Client: The target is a bacterial protein with a cis-CaaD-like tautomerase domain: MPLWNIYHPQDAFSDADKQAIAERITALYTDLPKFYVGLVFHPVPKSSFFIGGERADDFVRISVDHIARQIHEDETRRRFLGAVGRLLAPYVADRGLRWEIHIDETPFGLWTIQDMRPPVPGTPQSEQWRADNRPSTPA

The starting design is a 76-residue minibinder: SNLTEDQQETIRDHLATFLAVAEPPMSVEELFRRLYDFLIKFGLIEGVTYEEFREFMNQYEEEVEKHFKELEEENQ

Co-folded model of the target and the binder:
Amino acid sequence: MPLWNIYHPQDAFSDADKQAIAERITALYTDLPKFYVGLVFHPVPKSSFFIGGERADDFVRISVDHIARQIHEDETRRRFLGAVGRLLAPYVADRGLRWEIHIDETPFGLWTIQDMRPPVPGTPQSEQWRADNRPSTPA
Amino acid sequence: SNLTEDQQETIRDHLATFLAVAEPPMSVEELFRRLYDFLIKFGLIEGVTYEEFREFMNQYEEEVEKHFKELEEENQ
Repeated sequence: MPLWNIYHPQDAFSDADKQAIAERITALYTDLPKFYVGLVFHPVPKSSFFIGGERADDFVRISVDHIARQIHEDETRRRFLGAVGRLLAPYVADRGLRWEIHIDETPFGLWTIQDMRPPVPGTPQSEQWRADNRPSTPA
Repeated sequence: SNLTEDQQETIRDHLATFLAVAEPPMSVEELFRRLYDFLIKFGLIEGVTYEEFREFMNQYEEEVEKHFKELEEENQ
């Protein structure tokens, strides 16, 4: 389950921008149940955002956690981050915003949804959660 | 190829991305259709028909099939 936290200047993104960014990011994860993709926007007041000890009002900081599916090869990591850059360019680089992203990875065993262990990918239970687009109890 | 070099690199980057996050089972044809629809929807490539895209993707079919087979074995 990817979780994206986007910390941004308070006025950087309109409601329409946020909807569009959320749709782009969700679509990046082809074939995951859509409810697995969590995205939270964190508008930050000018007085609360610092880079290098100085106030930053033109910086977008993105923290991502990839749970249960990890990218092992550096070339794949570079291509993933490059694809993200192309996908988000209309909202960051093309607007002259500085931005930075990093990805943490969390083991499958440290993850629950509604106090349930999510099903292993490729199992019948995983297909049921995908089809329902919500957590389901075993039949 | 009717694709520009920038379009080809964009396709390569996003193919690698889709392969890194795809869940099995998925067919090669389904992956390529989803990738194309994604690239068009978000304006990452323009003026490219599915037929042109699909012909370009011929060179990646075996790699994608191998990837999905390996991913199924890893998850099982």

Where do they meet?

Consultant: The binder's first two helices lie against a hydrophobic target patch that includes L28, F80, A83 and L87, bordered by R79 and R86. The binder loop between them reaches the target's D31, L32, P121 and R130. All structures and binding effects here are computed, with nothing measured in an assay.

Client: The binder's H14, in helix 1, rests against the target's A83 and R86. What does H14F do?

Consultant: It outperforms the start in silico by a wide margin and becomes the current lead. F14 keeps both contacts and adds the target's L28 and L87. A large nonpolar ring probably suits this greasy hollow better than polar histidine.

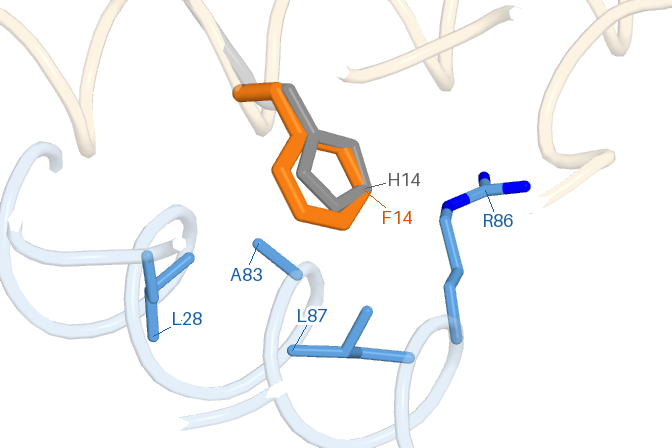
H14F beside target L28, A83, R86 and L87, with the old side chain gray, the new one orange and target residues blue. Only one of the repeated predictions is pictured each time, with dashes for its possible hydrogen bonds; only those that persist from model to model count as bonds in the text.

Client: On that helix, D13 forms salt bridges with the target's R79 and R86. What about D13E?

Consultant: That is a poorer predicted binder. E13 keeps the R86 bridge but loses the one to R79, and the binder's D6 and E9 lose theirs too. The extra length seems to upset the charge network.

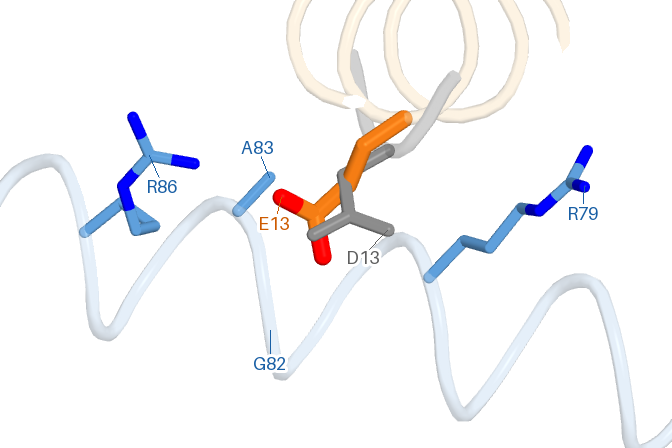
D13E with target R79, G82, A83 and R86.

Client: And F14L, replacing the ring that touches the target's L28, A83, R86 and L87?

Consultant: It underperforms badly in silico. L14 reaches only A83, suggesting that hydrophobicity is not enough without the ring's size and shape.

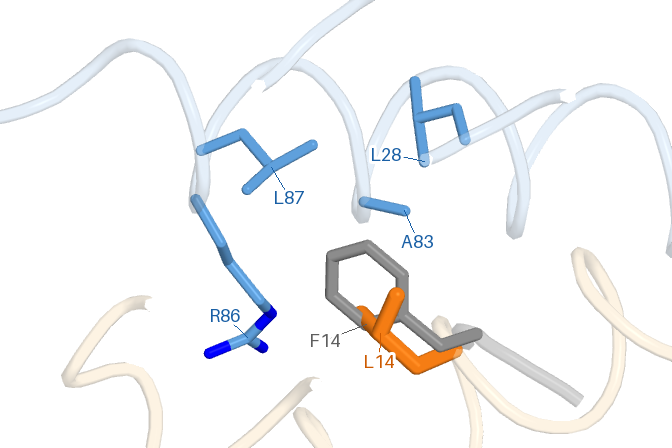
F14L with target L28, A83, R86 and L87.

Client: In binder helix 2, R34 pairs with the target's D31. How does R34K fare?

Consultant: Predicted binding is about the same. Lysine preserves the positive charge and the salt bridge, and the current lead keeps R34.

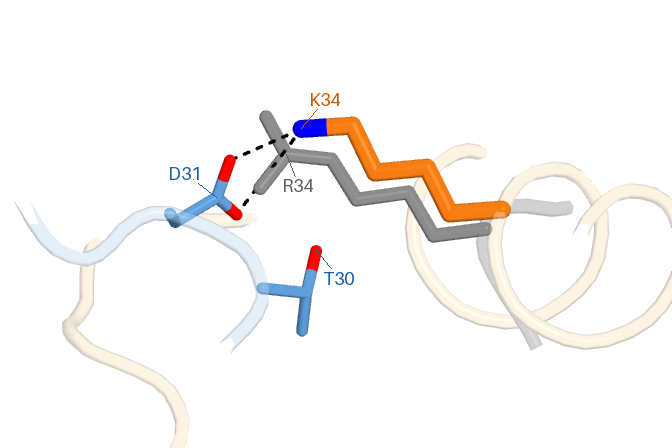
R34K with target T30 and D31.

Client: Near the end of helix 1, the binder's A20 sits against the target's I71. What happens with A20K?

Consultant: The design underperforms in silico. K20 touches the target's T76 instead of I71, and the binder's F14 loses target L87. A long, charged side chain may be too much for this spot.

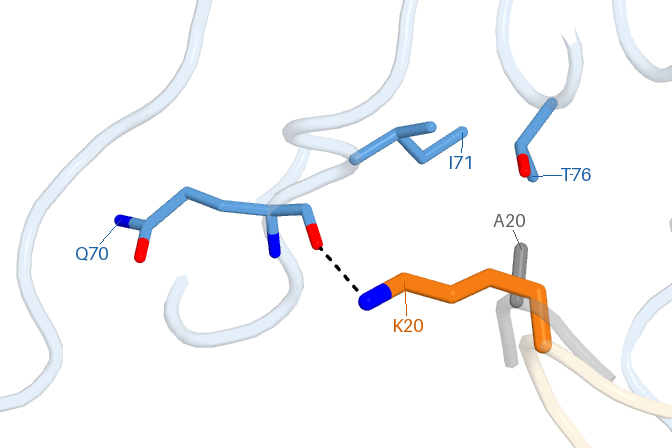
A20K with target Q70, I71 and T76.

Client: One turn earlier, A16 touches the target's R79. What about A16K?

Consultant: This gives a poorer predicted binder. K16 still touches R79, so the contacts offer no explanation, though adjacent positive charges could repel.

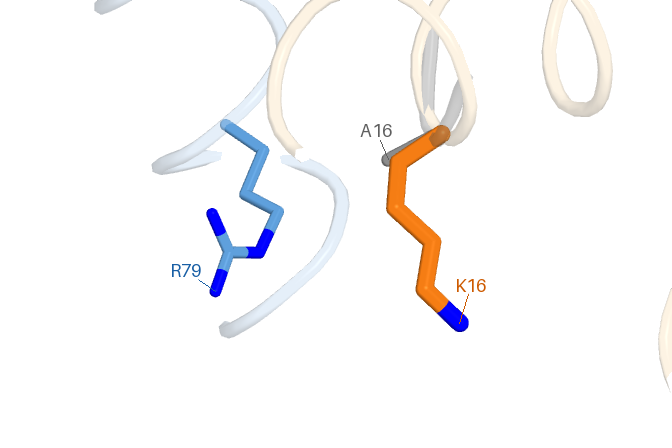
A16K with target R79.

Client: What if R34M replaces the arginine paired with the target's D31?

Consultant: In silico, it underperforms. M34 leans on the target's T30, but the salt bridge is gone, as is the contact between binder F14 and target L87. Since lysine is tolerated, charge is probably what methionine lacks.

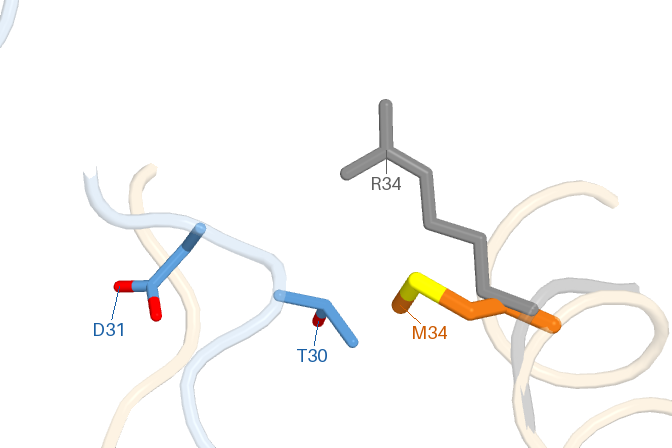
R34M with target T30 and D31.

Client: Also in helix 2, F42 covers the target's R24, A27 and L87. How does F42L compare?

Consultant: It is a poorer predicted binder. L42 touches R24 and hydrogen-bonds to it through the backbone, but gives up A27 and L87. Leucine apparently cannot span the same surface.

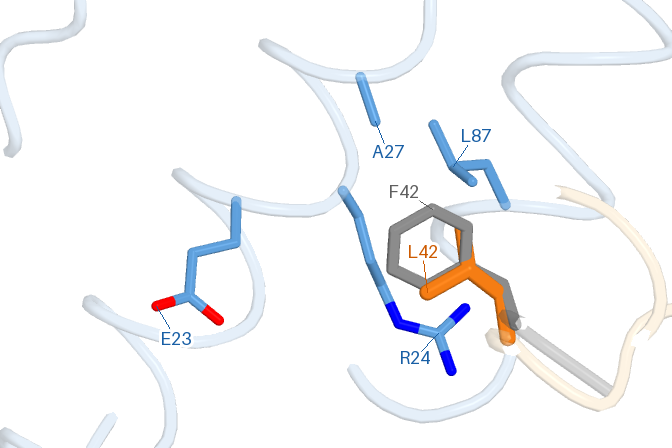
F42L with target E23, R24, A27 and L87.

Client: And F42Q, at that same ring?

Consultant: The design underperforms heavily in silico. Q42 hydrogen-bonds to the target's R24 and still touches L87, but loses A27. The new polar bonds seem a poor exchange for a broad nonpolar face.

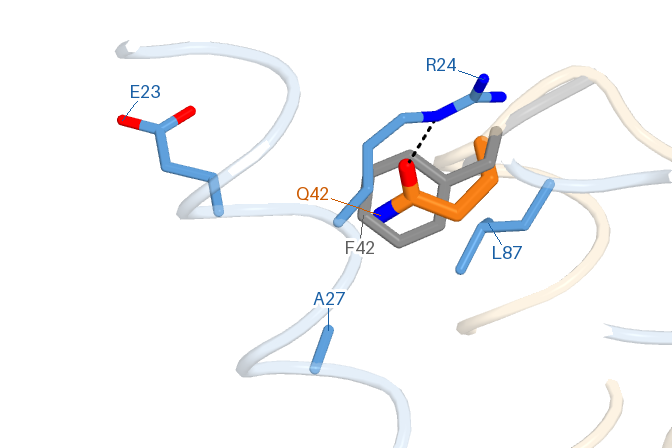
F42Q with target E23, R24, A27 and L87.

Client: The binder's loop residue P24 only grazes the target's D31 and R130. What does P24L do?

Consultant: It is a better predicted binder and takes over as the current lead, carrying H14F along. L24 nestles against the target's P121 and R130, and the backbones of binder residues 23 and 24 now hydrogen-bond to D31. Proline has no backbone NH to donate, so leucine plausibly helps through both main chain and side chain.

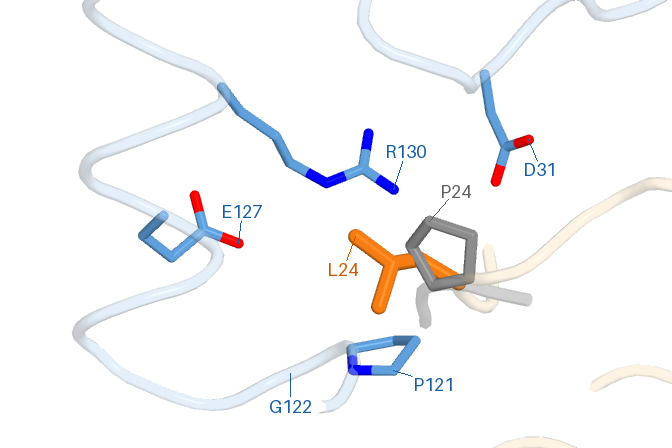
P24L with target D31, P121, G122, E127 and R130.

Client: In binder helix 3, N75 brushes the target's P121. What about N75L?

Consultant: It roughly ties the current lead in silico and is not kept. L75 sits more snugly on P121, but this peripheral contact seems to add little.

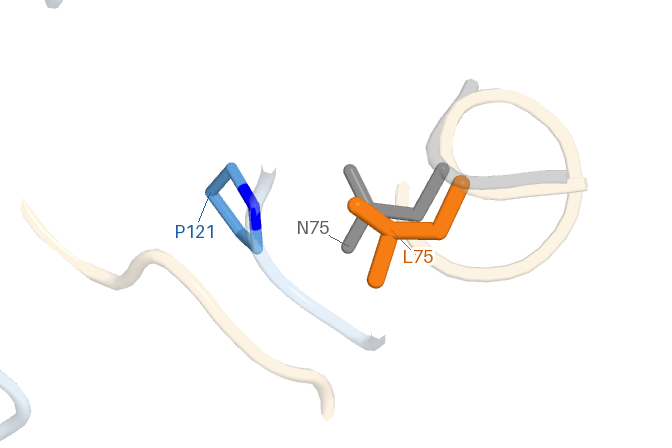
N75L with target P121.

Client: How does F14M do in the hollow lined by the target's L28, A83, R86 and L87?

Consultant: Methionine makes a poorer predicted binder. Like leucine, it retains only A83, which again points to a need for the broad aromatic ring.

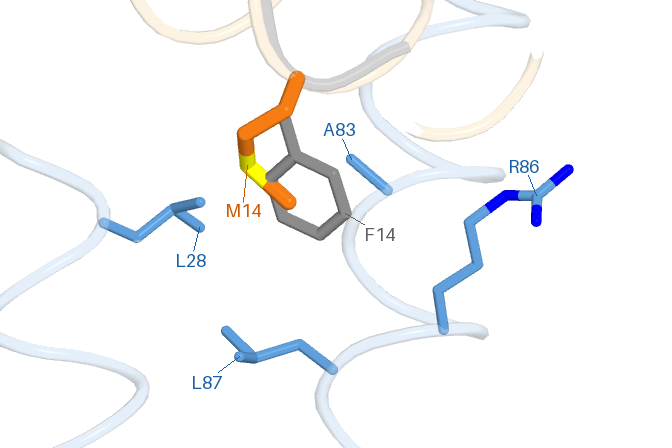
F14M with target L28, A83, R86 and L87.

Client: The binder's A20 touches the target's I71, and in the current lead its backbone hydrogen-bonds to R69. What about A20S?

Consultant: Predicted binding hardly moves, so alanine stays. S20 keeps both contacts. Set beside lysine, this suggests that small size matters more here than being nonpolar.

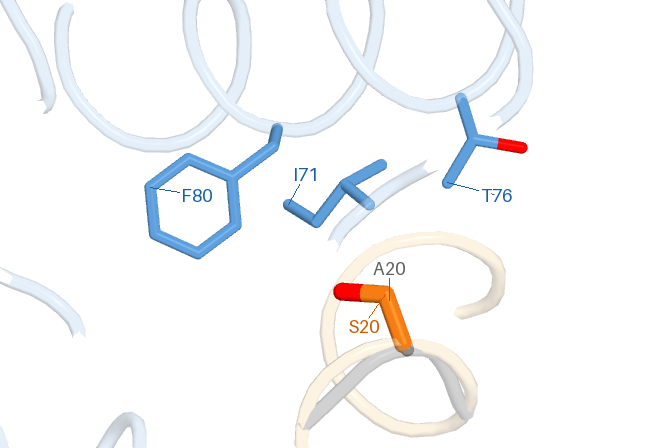
A20S with target I71, T76 and F80.

Client: The binder's E23, in the loop, bridges to the target's R130, touches L32 and P121, and bonds to D31 through its backbone. What does E23Q do?

Consultant: It comes out level in silico and is not adopted. Q23 loses the salt bridge while keeping the rest, so that charge pair looks dispensable.

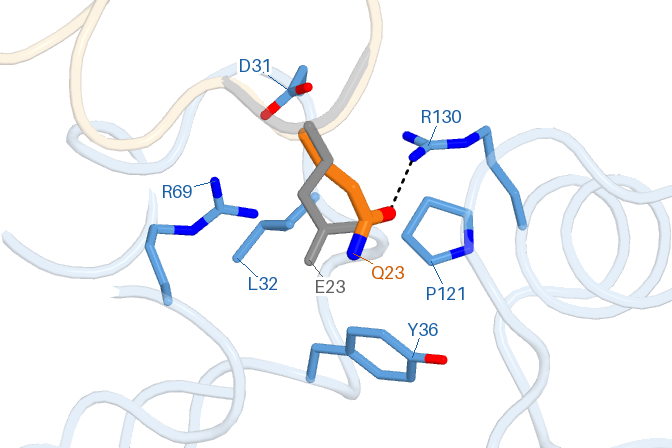
E23Q with target D31, L32, R69, P121 and R130.

Client: And E23K, reversing the charge that faces the target's R130?

Consultant: That mutation underperforms in silico. K23 leaves the target's L32 and R130, hydrogen-bonds to the backbone of A68 and lies against R69. A positive charge is probably unwelcome among these arginines, even though a neutral residue is accepted.

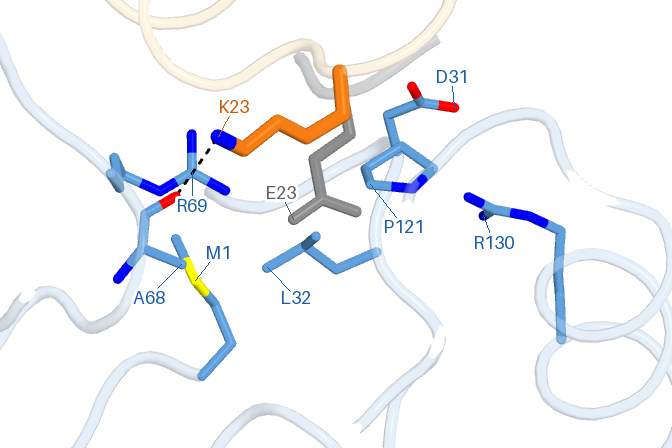
E23K with target L32, A68, R69, P121 and R130.

Client: What about F42R, replacing the ring over the target's R24, A27 and L87?

Consultant: It is a far poorer predicted binder. R42 makes only glancing contact with the target's E23 and A27, and the binder's F18 and V21 lose contacts too. As with leucine and glutamine, the likely cost is lost nonpolar coverage.

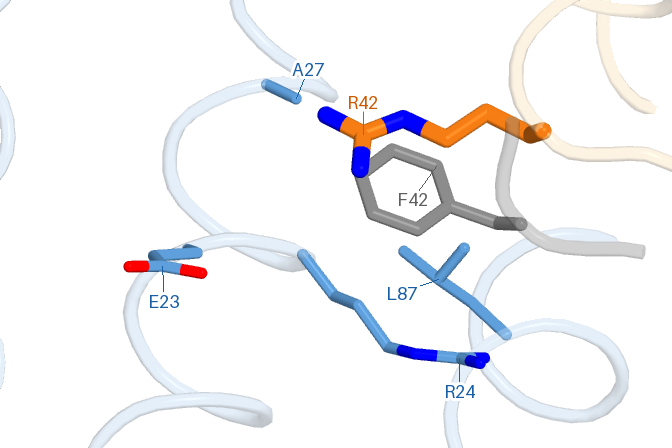
F42R with target E23, R24, A27 and L87.

Client: In helix 3, the binder's L71 just skims the target's R69. How does L71V fare?

Consultant: The prediction is essentially unchanged, and leucine stays. V71 is equally marginal, so there is probably little to gain or lose.

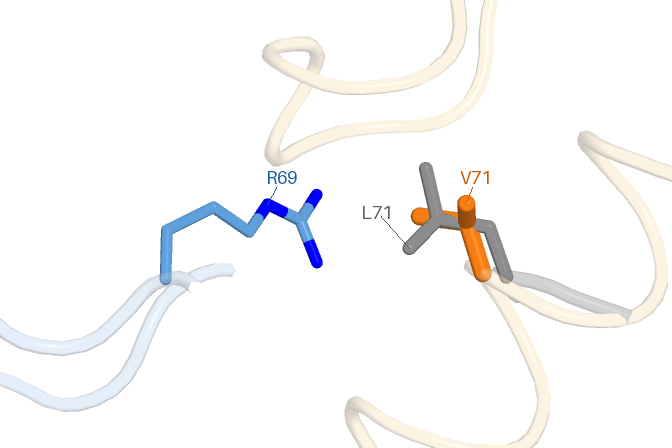
L71V with target R69.

Client: Early in binder helix 1, D6 forms a salt bridge with the target's R86. What about D6E?

Consultant: It matches the current lead in silico without replacing it. E6 keeps the bridge, so this outer position seems more forgiving of length than position 13.

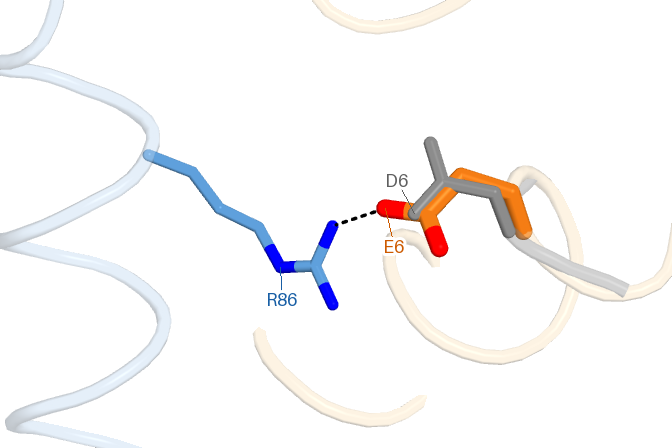
D6E with target R86.

Client: And E23L, swapping the binder glutamate that meets the target's D31, L32, P121 and R130?

Consultant: It is neither a better nor a poorer predicted binder, and is not kept. L23 holds the D31 backbone bond and the L32 and P121 contacts. As with glutamine, losing the R130 bridge appears to cost little.

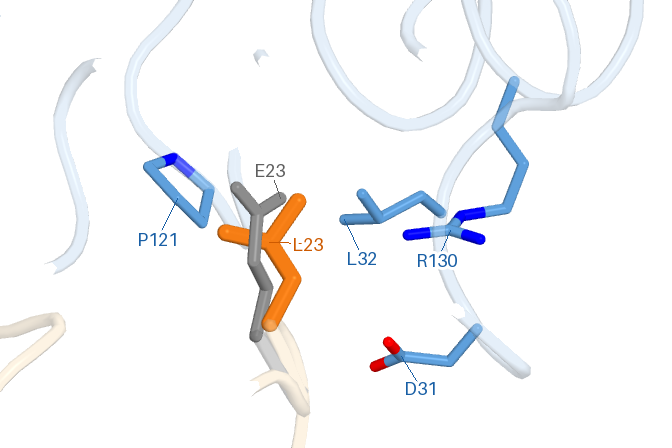
E23L with target D31, L32, P121 and R130.

Client: Which design is best overall?

Consultant: H14F+P24L, a far better predicted binder than the start, with a confidently modelled interface. Its sequence is: SNLTEDQQETIRDFLATFLAVAELPMSVEELFRRLYDFLIKFGLIEGVTYEEFREFMNQYEEEVEKHFKELEEENQ

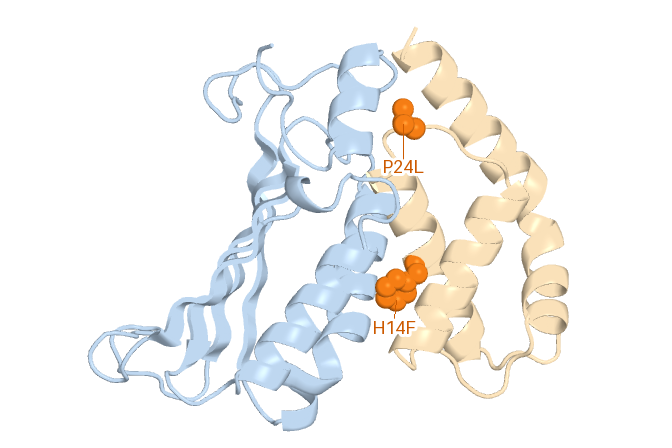
The whole final complex, with the target pale blue, the binder pale orange and the side chains changed by H14F+P24L as orange spheres.

Client: So what does this target want from a binder?

Consultant: The predictions favor phenylalanine at binder positions 14 and 42, covering the hydrophobic patch around the target's A27, L28, A83 and L87. Every alternative tried at either position does worse, even the hydrophobic ones. The binder's T17, F18, V21, F38 and L44 extend that packing, though no mutation tests them.

Around this core, the predictions favor acidic residues facing the target's R79 and R86, with aspartate at binder position 13 and either acid at 6. Binder position 34 prefers arginine or lysine near the target's T30 and D31, and position 20 a small residue beside I71. At binder position 24, leucine offers both packing on the target's P121 and R130 and a backbone bond to D31.

Binder position 23 accepts acidic or neutral side chains, and the helix 3 mutations make little difference. The predictions argue against lysine at binder positions 16, 20 and 23, all near target arginines, and most strongly against giving up either of the two key rings.